The starting design was an antibody Fv that sat against loops and neighbouring strand residues of a DUF503 domain-containing protein from Planctomycetota. All structures and binding outcomes described here were computed, not measured.

Target sequence: MLKVGILQLHIEIPWAESLKDKRSVIKSIKDKTRRRFNVSISEFDNLDVPNGASLAIVMAGTDAKYILGALDKFRETMREWPEANLIDHQVEIL

Starting design: VH: QVQLVQSGAEVKKPGASVKVSCKASGYTFTTYMMNWMRQAPGQGLEWMGWILPYNGKTKYADKFQGRVTFTLDTSISTAYMELSRLRSDDTAVYYCARALSPGQEFPAYWGQGTLVTVSS VL: DVVMTQSPLSLPVTLGQPASISCRSSQSLLLEKYYNYLHWYLQKPGQSPQLLIYKASYRASGVPDRFSGSGSGTDFTLKISRVEAEDVGVYYCMQSMKDPHTFGQGTKLEIK

In silico complex, binder last:
């Protein structure tokens, strides 16, 4: 049976002074994510805010426990990201 | 255990430069921003800027832009602050301080301080 | 630059009594609607500063629960419920919301 995991991350980039600063950080996150995880990742809110971003991470599969574990591992990676601070998250399995 | 050990006191003449070292231990050096602050004798604290060892990015307070340079030697987990064209009002204790957590700027773990005296 | 104004600048306190220090910023320190980038430090005599409270209300590791922080936006307060001899020193508020980061002038707490 199809399962879809959706992880929303809300991050802050307190030091960012411009959208250029933010775009550099988001690009780094996306590039690292795509190399390490089989997920779709995109920014879905606060697109014009330089100090923050809302990211959606989506994973499809057949095993909800596996999907949740993978999304949790990704979230732990983001907790240690040097350029940004994870402030909130929400996870959902459909 | 996070520990920051700074180089010893220095006496300089106006117009010279000074380079203060800050050797870090007890954590992953590249993950956290390193701040630099100073405190003139009997005065409050003043933020000079930070460096992120992960990618070498720096922020300098405008007051010091053009006179201060933050550098790193990651092979020995050491940060450096160099202040040039010294003036007598640069006499202060200089501190390095690591940020609390990844992605955060504000200082949490401080070195012991380095007194730099600039006498005319 | 964001100006950080502390009051009082000198705070003589009797041992065991409460103490309160005010910090006002010239600009809001609230990032988004979640966190205030206002921090409190204590510099004990002859020592480096140490972090007490970060983001207005979070106690740093190892800081006793008699220390508490409150406030939002531009007005912040550090409270010590029962002052002890080891609390003597200069207290600084600091903002990290805007460059350059700035400190208050300091509040010297002394036992009378």
């Amino acid at each position: 049976m199809l399962k879809v995991g959706i992880l929303q991350l809300h991050i802050e980039i307190p030091w960012a002074e411009s959208l250029k600063d933010k775009r550099s950080v988001i690009k780094s996150i996306k590039d690292k994510t795509r190399r390490r995880f089989n997920v779709s990742i995109s920014e879905f809110d606060n697109l014009d805010v330089p100090n923050g971003a809302s990211l959606a991470i989506v994973m499809a599969g057949t095993d909800a426990k596996y999907i949740l574990g993978a999304l949790d591992k990704f979230r732990e990676t983001m907790r240690e990201w040097p350029e940004a601070n994870l402030i909130d998250h929400q996870v959902e399995i459909l | 255990q996070v520990q920051l050990v700074q180089s010893g006191a220095e006496v300089k003449k106006p117009g010279a430069s000074v380079k203060v070292s800050c050797k870090a231990s007890g954590y992953t050096f590249t993950t956290y921003m390193m701040n630099w602050m100073r405190q003139a004798p009997g005065q409050g604290l003043e933020w000079m800027g930070w460096i992120l060892p992960y990618n070498g990015k720096t922020k300098y307070a405008d007051k010091f832009q053009g006179r201060v340079t933050f550098t790193l030697d990651t092979s020995i987990s050491t940060a450096y602050m160099e202040l040039s064209r010294l003036r007598s009002d640069d006499t202060a204790v200089y501190y390095c301080a690591r940020a609390l957590s990844p992605g955060q700027e504000f200082p949490a773990y401080w070195g012991q301080g380095t007194l730099v005296t600039v006498s005319s | 630059d964001v100006v950080m104004t502390q009051s009082p600048l000198s705070l003589p306190v009797t041992l065991g009594q409460p103490a309160s220090i005010s910090c006002r910023s010239s600009q809001s320190l609230l990032l988004e609607k979640y966190y205030n980038y206002l921090h409190w430090y204590l510099q004990k005599p002859g020592q480096s500063p140490q972090l007490l409270i970060y983001k207005a209300s979070y106690r740093a590791s190892g800081v006793p629960d008699r220390f508490s922080g409150s406030g939002s936006g531009t007005d912040f307060t550090l409270k010590i419920s029962r002052v002890e001899a080891e609390d003597v020193g200069v207290y600084y508020c600091m903002q990290s919301m805007k460059d350059p980061h700035t400190f208050g002038q300091g509040t010297k707490l002394e036992i009378k």

Binder residues are marked HC for the heavy chain or LC for the light chain, and are numbered sequentially along each chain rather than by an antibody scheme.

In the starting model, HC M33, W50, K57 and E105 gathered around target W15, while HC K59 hydrogen-bonded to its backbone and formed a salt bridge with target E17. On another target loop, HC L52 and Y54 rested against P82, HC G103 made a backbone hydrogen bond with it, and HC Y54 and N55 met E83. HC P102 lay against target E80, and HC Q104 hydrogen-bonded to target N85. LC L31, Y35 and Y37 covered target P14, N51 and I87 between them. LC Y37 and K55 made polar contacts with target E12, and LC D99 sat near target E17.

HC L52R with HC E105P, compared with the starting design, produced far looser predicted binding. The CDR-H2 leucine had rested on target P82 and the CDR-H3 glutamate on target W15, but the mutant could not be placed reliably, so its contacts were unknown. Arginine brings a long, charged side chain to a nonpolar contact, and proline restricts the backbone and removes its amide hydrogen. Either change could have been responsible, and neither was kept.

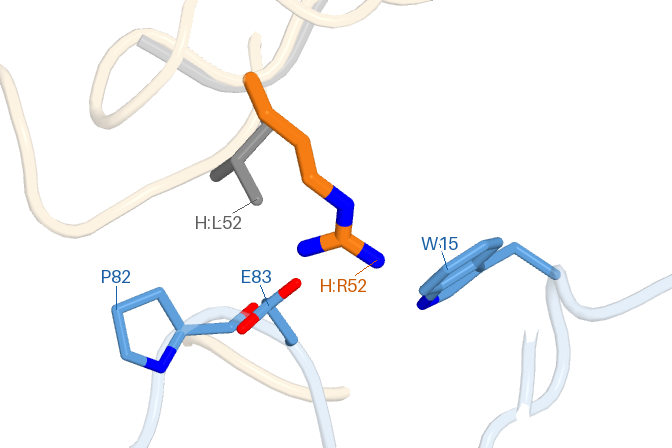
HC L52R near target W15, P82 and E83, with the mutant laid onto the earlier pose, the old side chain in gray, the new one in orange and target residues in blue. Dashes in these pictures mark polar contacts in a single prediction; the text follows the consensus of the predictions, so the two can differ.

The mutant with HC Q104D and HC E105P was predicted to bind the target worse than the starting design. HC Q104 had both touched and hydrogen-bonded to target N85, and HC E105 had lain against target W15. No dependable pose emerged to show what replaced these contacts. Aspartate is shorter than glutamine and lacks its side-chain hydrogen-bond donor, so it may have suited N85 less well. The proline was again a suspect, although it was never tried alone.

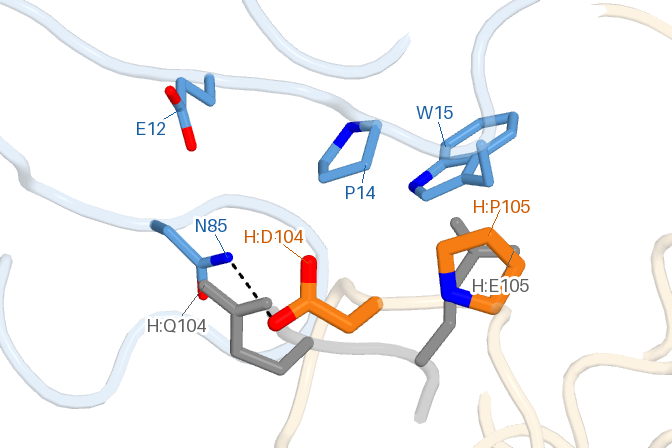
HC Q104D and HC E105P with target E12, P14, W15 and N85.

Predicted binding under HC S101T was severely impaired. This CDR-H3 serine had only grazed target N85, yet with threonine the binding arrangement became uncertain. So light a contact did not explain so large a loss. Threonine branches right beside the backbone, and one possibility is that this shape disturbed the loop carrying HC P102, G103 and Q104. The starting design remained the best design so far.

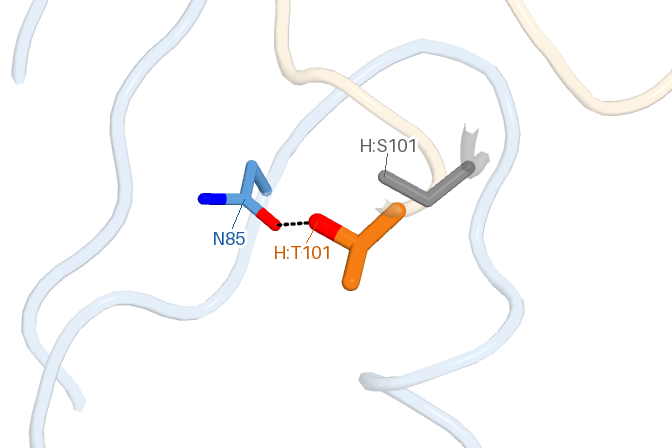
HC S101T beside target N85.

HC M33F, set against the starting design, gave tighter predicted binding. This CDR-H1 position lay against target W15 both before and after, so the partner stayed the same while the surface offered to it changed. A flat, rigid phenyl ring may have matched the broad tryptophan side chain better than flexible methionine, with less freedom to lose on binding. The change was carried forward, and this mutant became the best design so far.

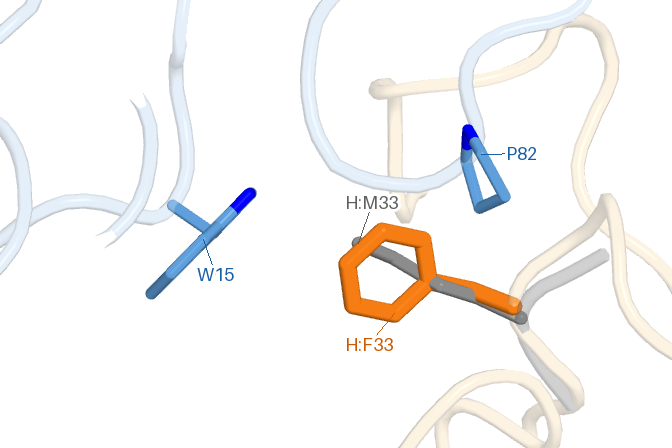
HC M33F with target W15 and P82.

For the mutant with HC T31F and HC Y54K, the prediction was much worse binding than the best design so far. HC T31 in CDR-H1 had contacted target E80, and HC Y54 in CDR-H2 had spanned target P82 and E83. The mutant had no trustworthy pose. Lysine might seem a natural partner for E83, but it gives up the aromatic face that suits a proline ring, while phenylalanine may have been too bulky beside E80. The two effects could not be separated.

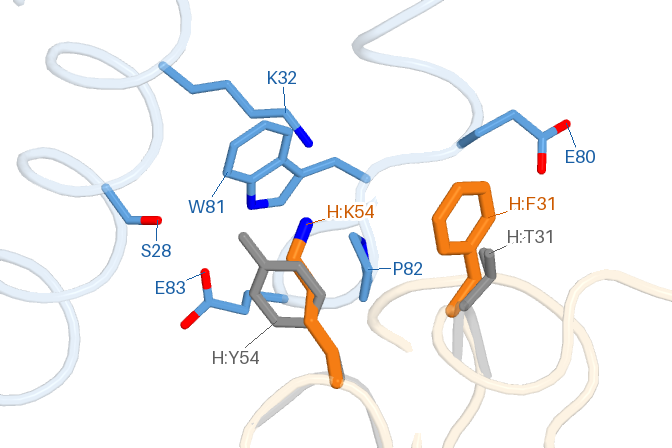
HC T31F and HC Y54K laid onto the earlier pose, with target S28, K32, E80, W81, P82 and E83.

With HC E105T and LC E32S, modelled binding was greatly improved. In the best design so far, HC E105 had only brushed target P14 and W15, and threonine kept a faint contact with W15. LC E32 in CDR-L1 had leaned on target V49, whereas serine lightly touched target E12, V49, N51 and G52. Elsewhere, HC N55 gained a hydrogen bond to target E83, as seen in the starting model, and LC Y37 settled against target E12.

Both changes removed a negative charge facing an acidic site, so less repulsion and a lower cost of shedding water were plausible reasons. Neither change was tried alone, and both joined HC M33F in the new best design so far.

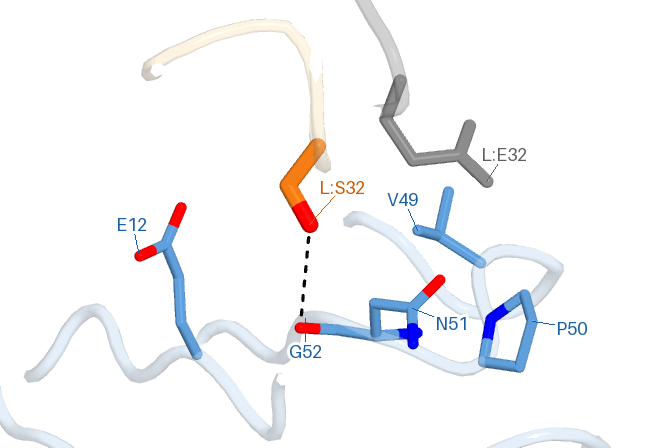
LC E32S with target E12, V49, P50, N51 and G52.

LC L31D with LC Y35L produced far looser computed binding than the best design so far. In CDR-L1, LC L31 had covered target P14 and N51, while aspartate instead put a negative charge near target E12. LC Y35 had reached both target E12 and I87, but leucine reached only I87, and LC Y37 also lost its close fit against E12. Charge repulsion and thinner coverage of this patch may both have contributed. The changes were dropped.

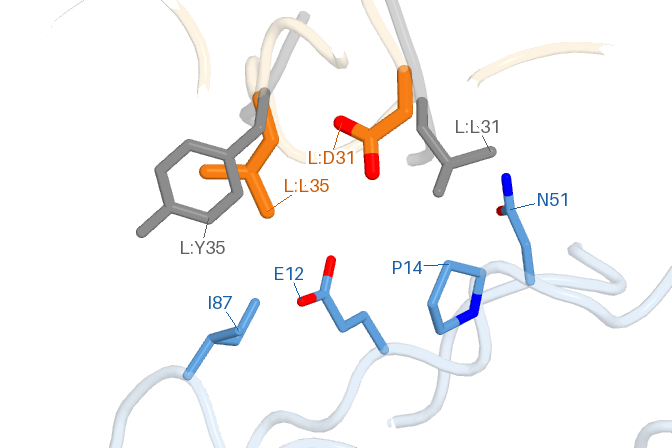
LC L31D and LC Y35L with target E12, P14, N51 and I87.

The HC L52Y mutant was predicted to bind the target much worse. Locally it looked attractive: leucine had contacted target P82, and tyrosine kept that contact, hydrogen-bonded to the P82 backbone and reached target W15. However, the pose shifted. HC F33, W50 and T105 came against target P14 while LC L31 left it, and the hydrogen bonds from HC N55 to target E83 and from HC G103 to target P82 disappeared. The larger ring probably made room for itself at the expense of a better overall arrangement, so new contacts at the changed residue were a poor guide to the outcome.

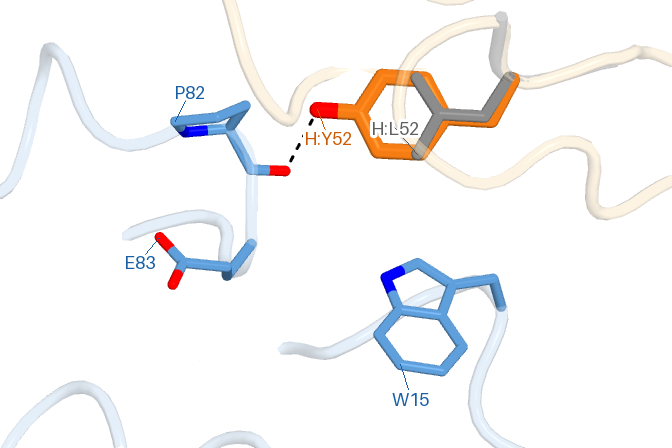
HC L52Y with target W15, P82 and E83, with the old binder laid onto the new pose.

Under LC S32T and LC Y37W, predicted binding was impaired. Of the light contacts made by LC S32, threonine retained only the one with target V49. Tryptophan reproduced the tyrosine's role, hydrogen-bonding to target E12 and lying against E12 and P14, but LC L31 lost contact with P14. Both replacements were larger and may have nudged CDR-L1 out of its fit, though the responsible change was not isolated. Neither was carried forward.

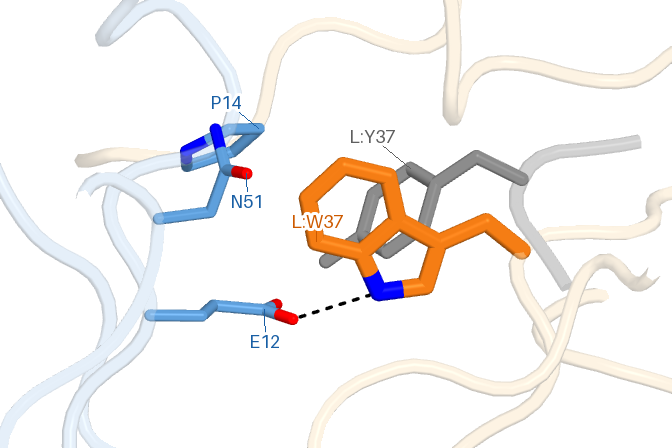
LC Y37W with target E12, P14 and N51.

HC Y32N, compared with the best design so far, led to far looser predicted binding. The CDR-H1 tyrosine had only skimmed target E80, and asparagine made no consistent contact with the target. That small difference did not account for the result. The ring may have supported the neighbouring heavy-chain loops, a role that contacts with the target would not reveal.

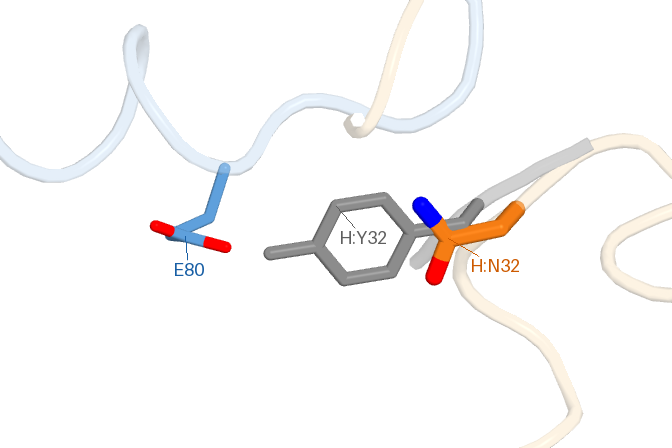
HC Y32N beside target E80.

The mutant carrying HC P102D and HC Q104H was also expected to bind much worse. HC P102 had rested on target E80 and hydrogen-bonded through its backbone to target N85, which HC Q104 engaged with its side chain. The mutant's position on the target was too uncertain to interpret. Aspartate could have both loosened CDR-H3 and repelled E80, while histidine may have failed to reproduce glutamine's hydrogen-bond geometry. The original residues stayed.

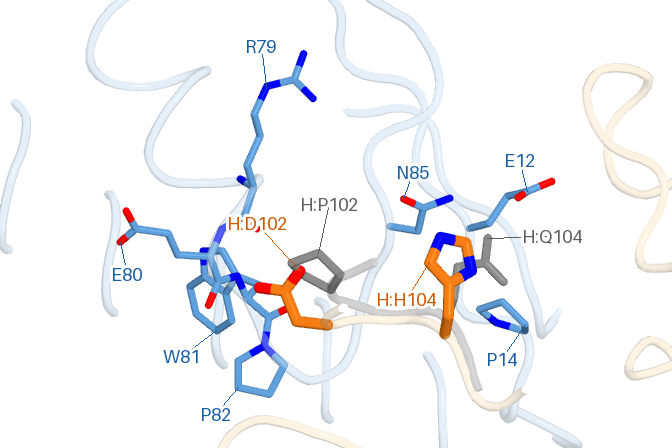
HC P102D and HC Q104H with target residues including R79, E80, W81, P82 and N85.

Computed binding with HC L52I and LC L31S was strongly impaired. HC L52 had fitted against target P82, whereas isoleucine merely grazed target E83. LC L31 had covered target P14 and N51, whereas serine just brushed N51. HC K57 gained a salt bridge with target E83 and HC T105 moved against target W15, but HC Y54 lost its contact with E83. The gains apparently did not make up for uncovering the target prolines, although the cost of each change was unknown.

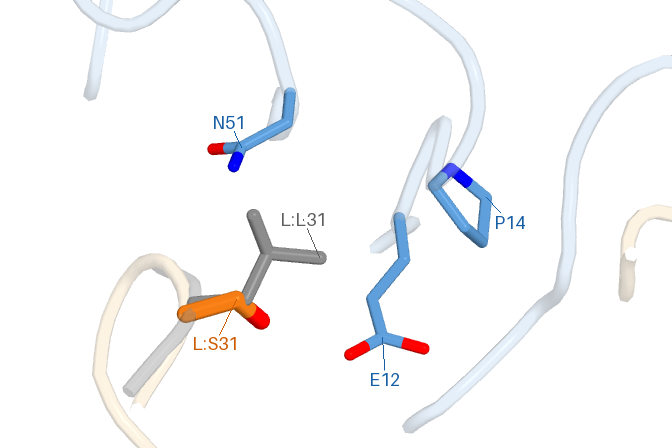
LC L31S with target E12, P14 and N51.

HC W50L with LC Y37L gave far looser modelled binding than the best design so far. HC W50 in CDR-H2 had lain against target W15, and LC Y37 had touched target E12 and P14 while hydrogen-bonding to E12. No reliable complex was obtained for the mutant. Leucine is hydrophobic but offers neither a broad ring nor a side-chain hydrogen bond, so greasiness alone was probably insufficient at one or both positions.

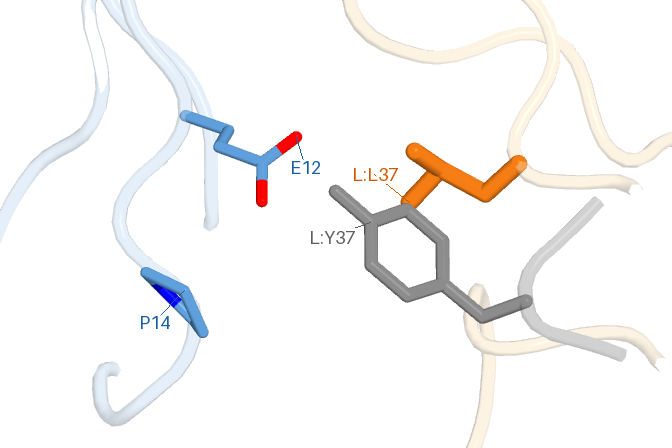
LC Y37L with target E12 and P14.

The LC D99N mutant was predicted to bind the target about the same. In CDR-L3, aspartate had placed its negative charge near target E17, and asparagine turned that encounter into a hydrogen bond. The friendlier chemistry brought no clear benefit, perhaps because water or nearby HC K59 had already softened the repulsion. The change was not kept.

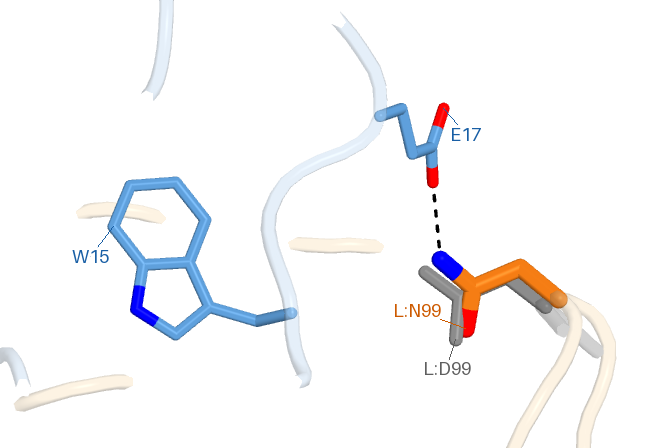
LC D99N with target W15 and E17.

Predicted binding under HC S101E and LC D99A was improved. Where HC S101 had scarcely reached target N85, glutamate formed a hydrogen bond to it. Glutamate is longer than serine and, unlike threonine, unbranched beside the backbone, which may have let it extend without disturbing CDR-H3. LC A99 removed the like charge near target E17 and touched it only lightly. The neutral result for LC D99N hinted that charge removal was not the whole story, but neither change was isolated. Both were kept.

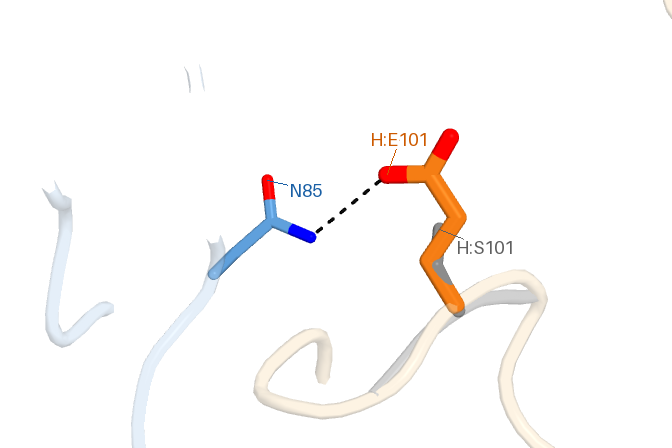
HC S101E beside target N85.

That mutant was the best design overall, carrying HC M33F, S101E and E105T together with LC E32S and D99A. It was predicted to bind far better than the starting design, and its interface was modelled with confidence.

Final design: VH: QVQLVQSGAEVKKPGASVKVSCKASGYTFTTYFMNWMRQAPGQGLEWMGWILPYNGKTKYADKFQGRVTFTLDTSISTAYMELSRLRSDDTAVYYCARALEPGQTFPAYWGQGTLVTVSS VL: DVVMTQSPLSLPVTLGQPASISCRSSQSLLLSKYYNYLHWYLQKPGQSPQLLIYKASYRASGVPDRFSGSGSGTDFTLKISRVEAEDVGVYYCMQSMKAPHTFGQGTKLEIK

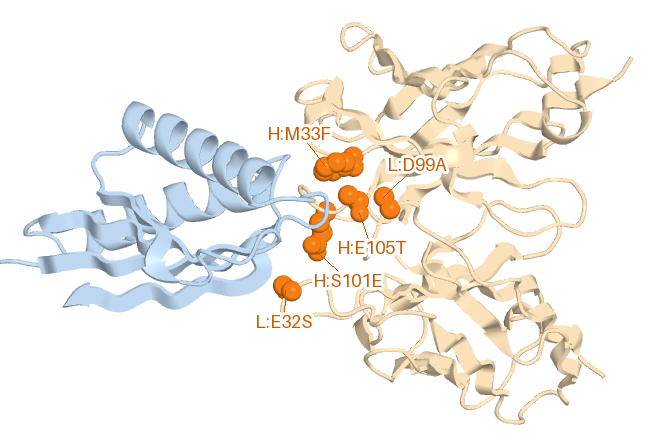
The whole final complex, with the target in pale blue, the binder in pale orange and side chains that differ from the start as orange spheres.

The predictions favored aromatic side chains around target W15, supplied by HC F33 and W50, with HC K57 alongside and HC K59 paired with target E17. HC M33F was the only gain traced to a single change. At target P82 and E83, they favored leucine at HC 52, the ring of HC Y54, and hydrogen bonds from HC N55 and the HC G103 backbone. Target N85 was best served by hydrogen-bonding partners, namely HC E101, HC Q104 and the backbone of HC P102, a residue that also rested on target E80.

On the light chain, the preferred design had nonpolar LC L31 over target P14 and N51, and the rings of LC Y34 and Y35 against target I87. Small, polar LC S32 and aromatic LC Y37 both hydrogen-bonded to target E12. It also had small neutral residues at HC 105 and LC 99, although that evidence came from paired changes.

The predictions argued most directly against tyrosine at HC 52, threonine at HC 101 and asparagine in place of HC Y32, even though the latter two positions had hardly touched the target. Paired changes also cautioned against proline at HC 105, stripping rings from the interface, and placing acids near target E12 or E80. On this acidic surface, they favored close-fitting rings and leucines, with an added negative charge only where it had a neutral hydrogen-bond partner such as target N85.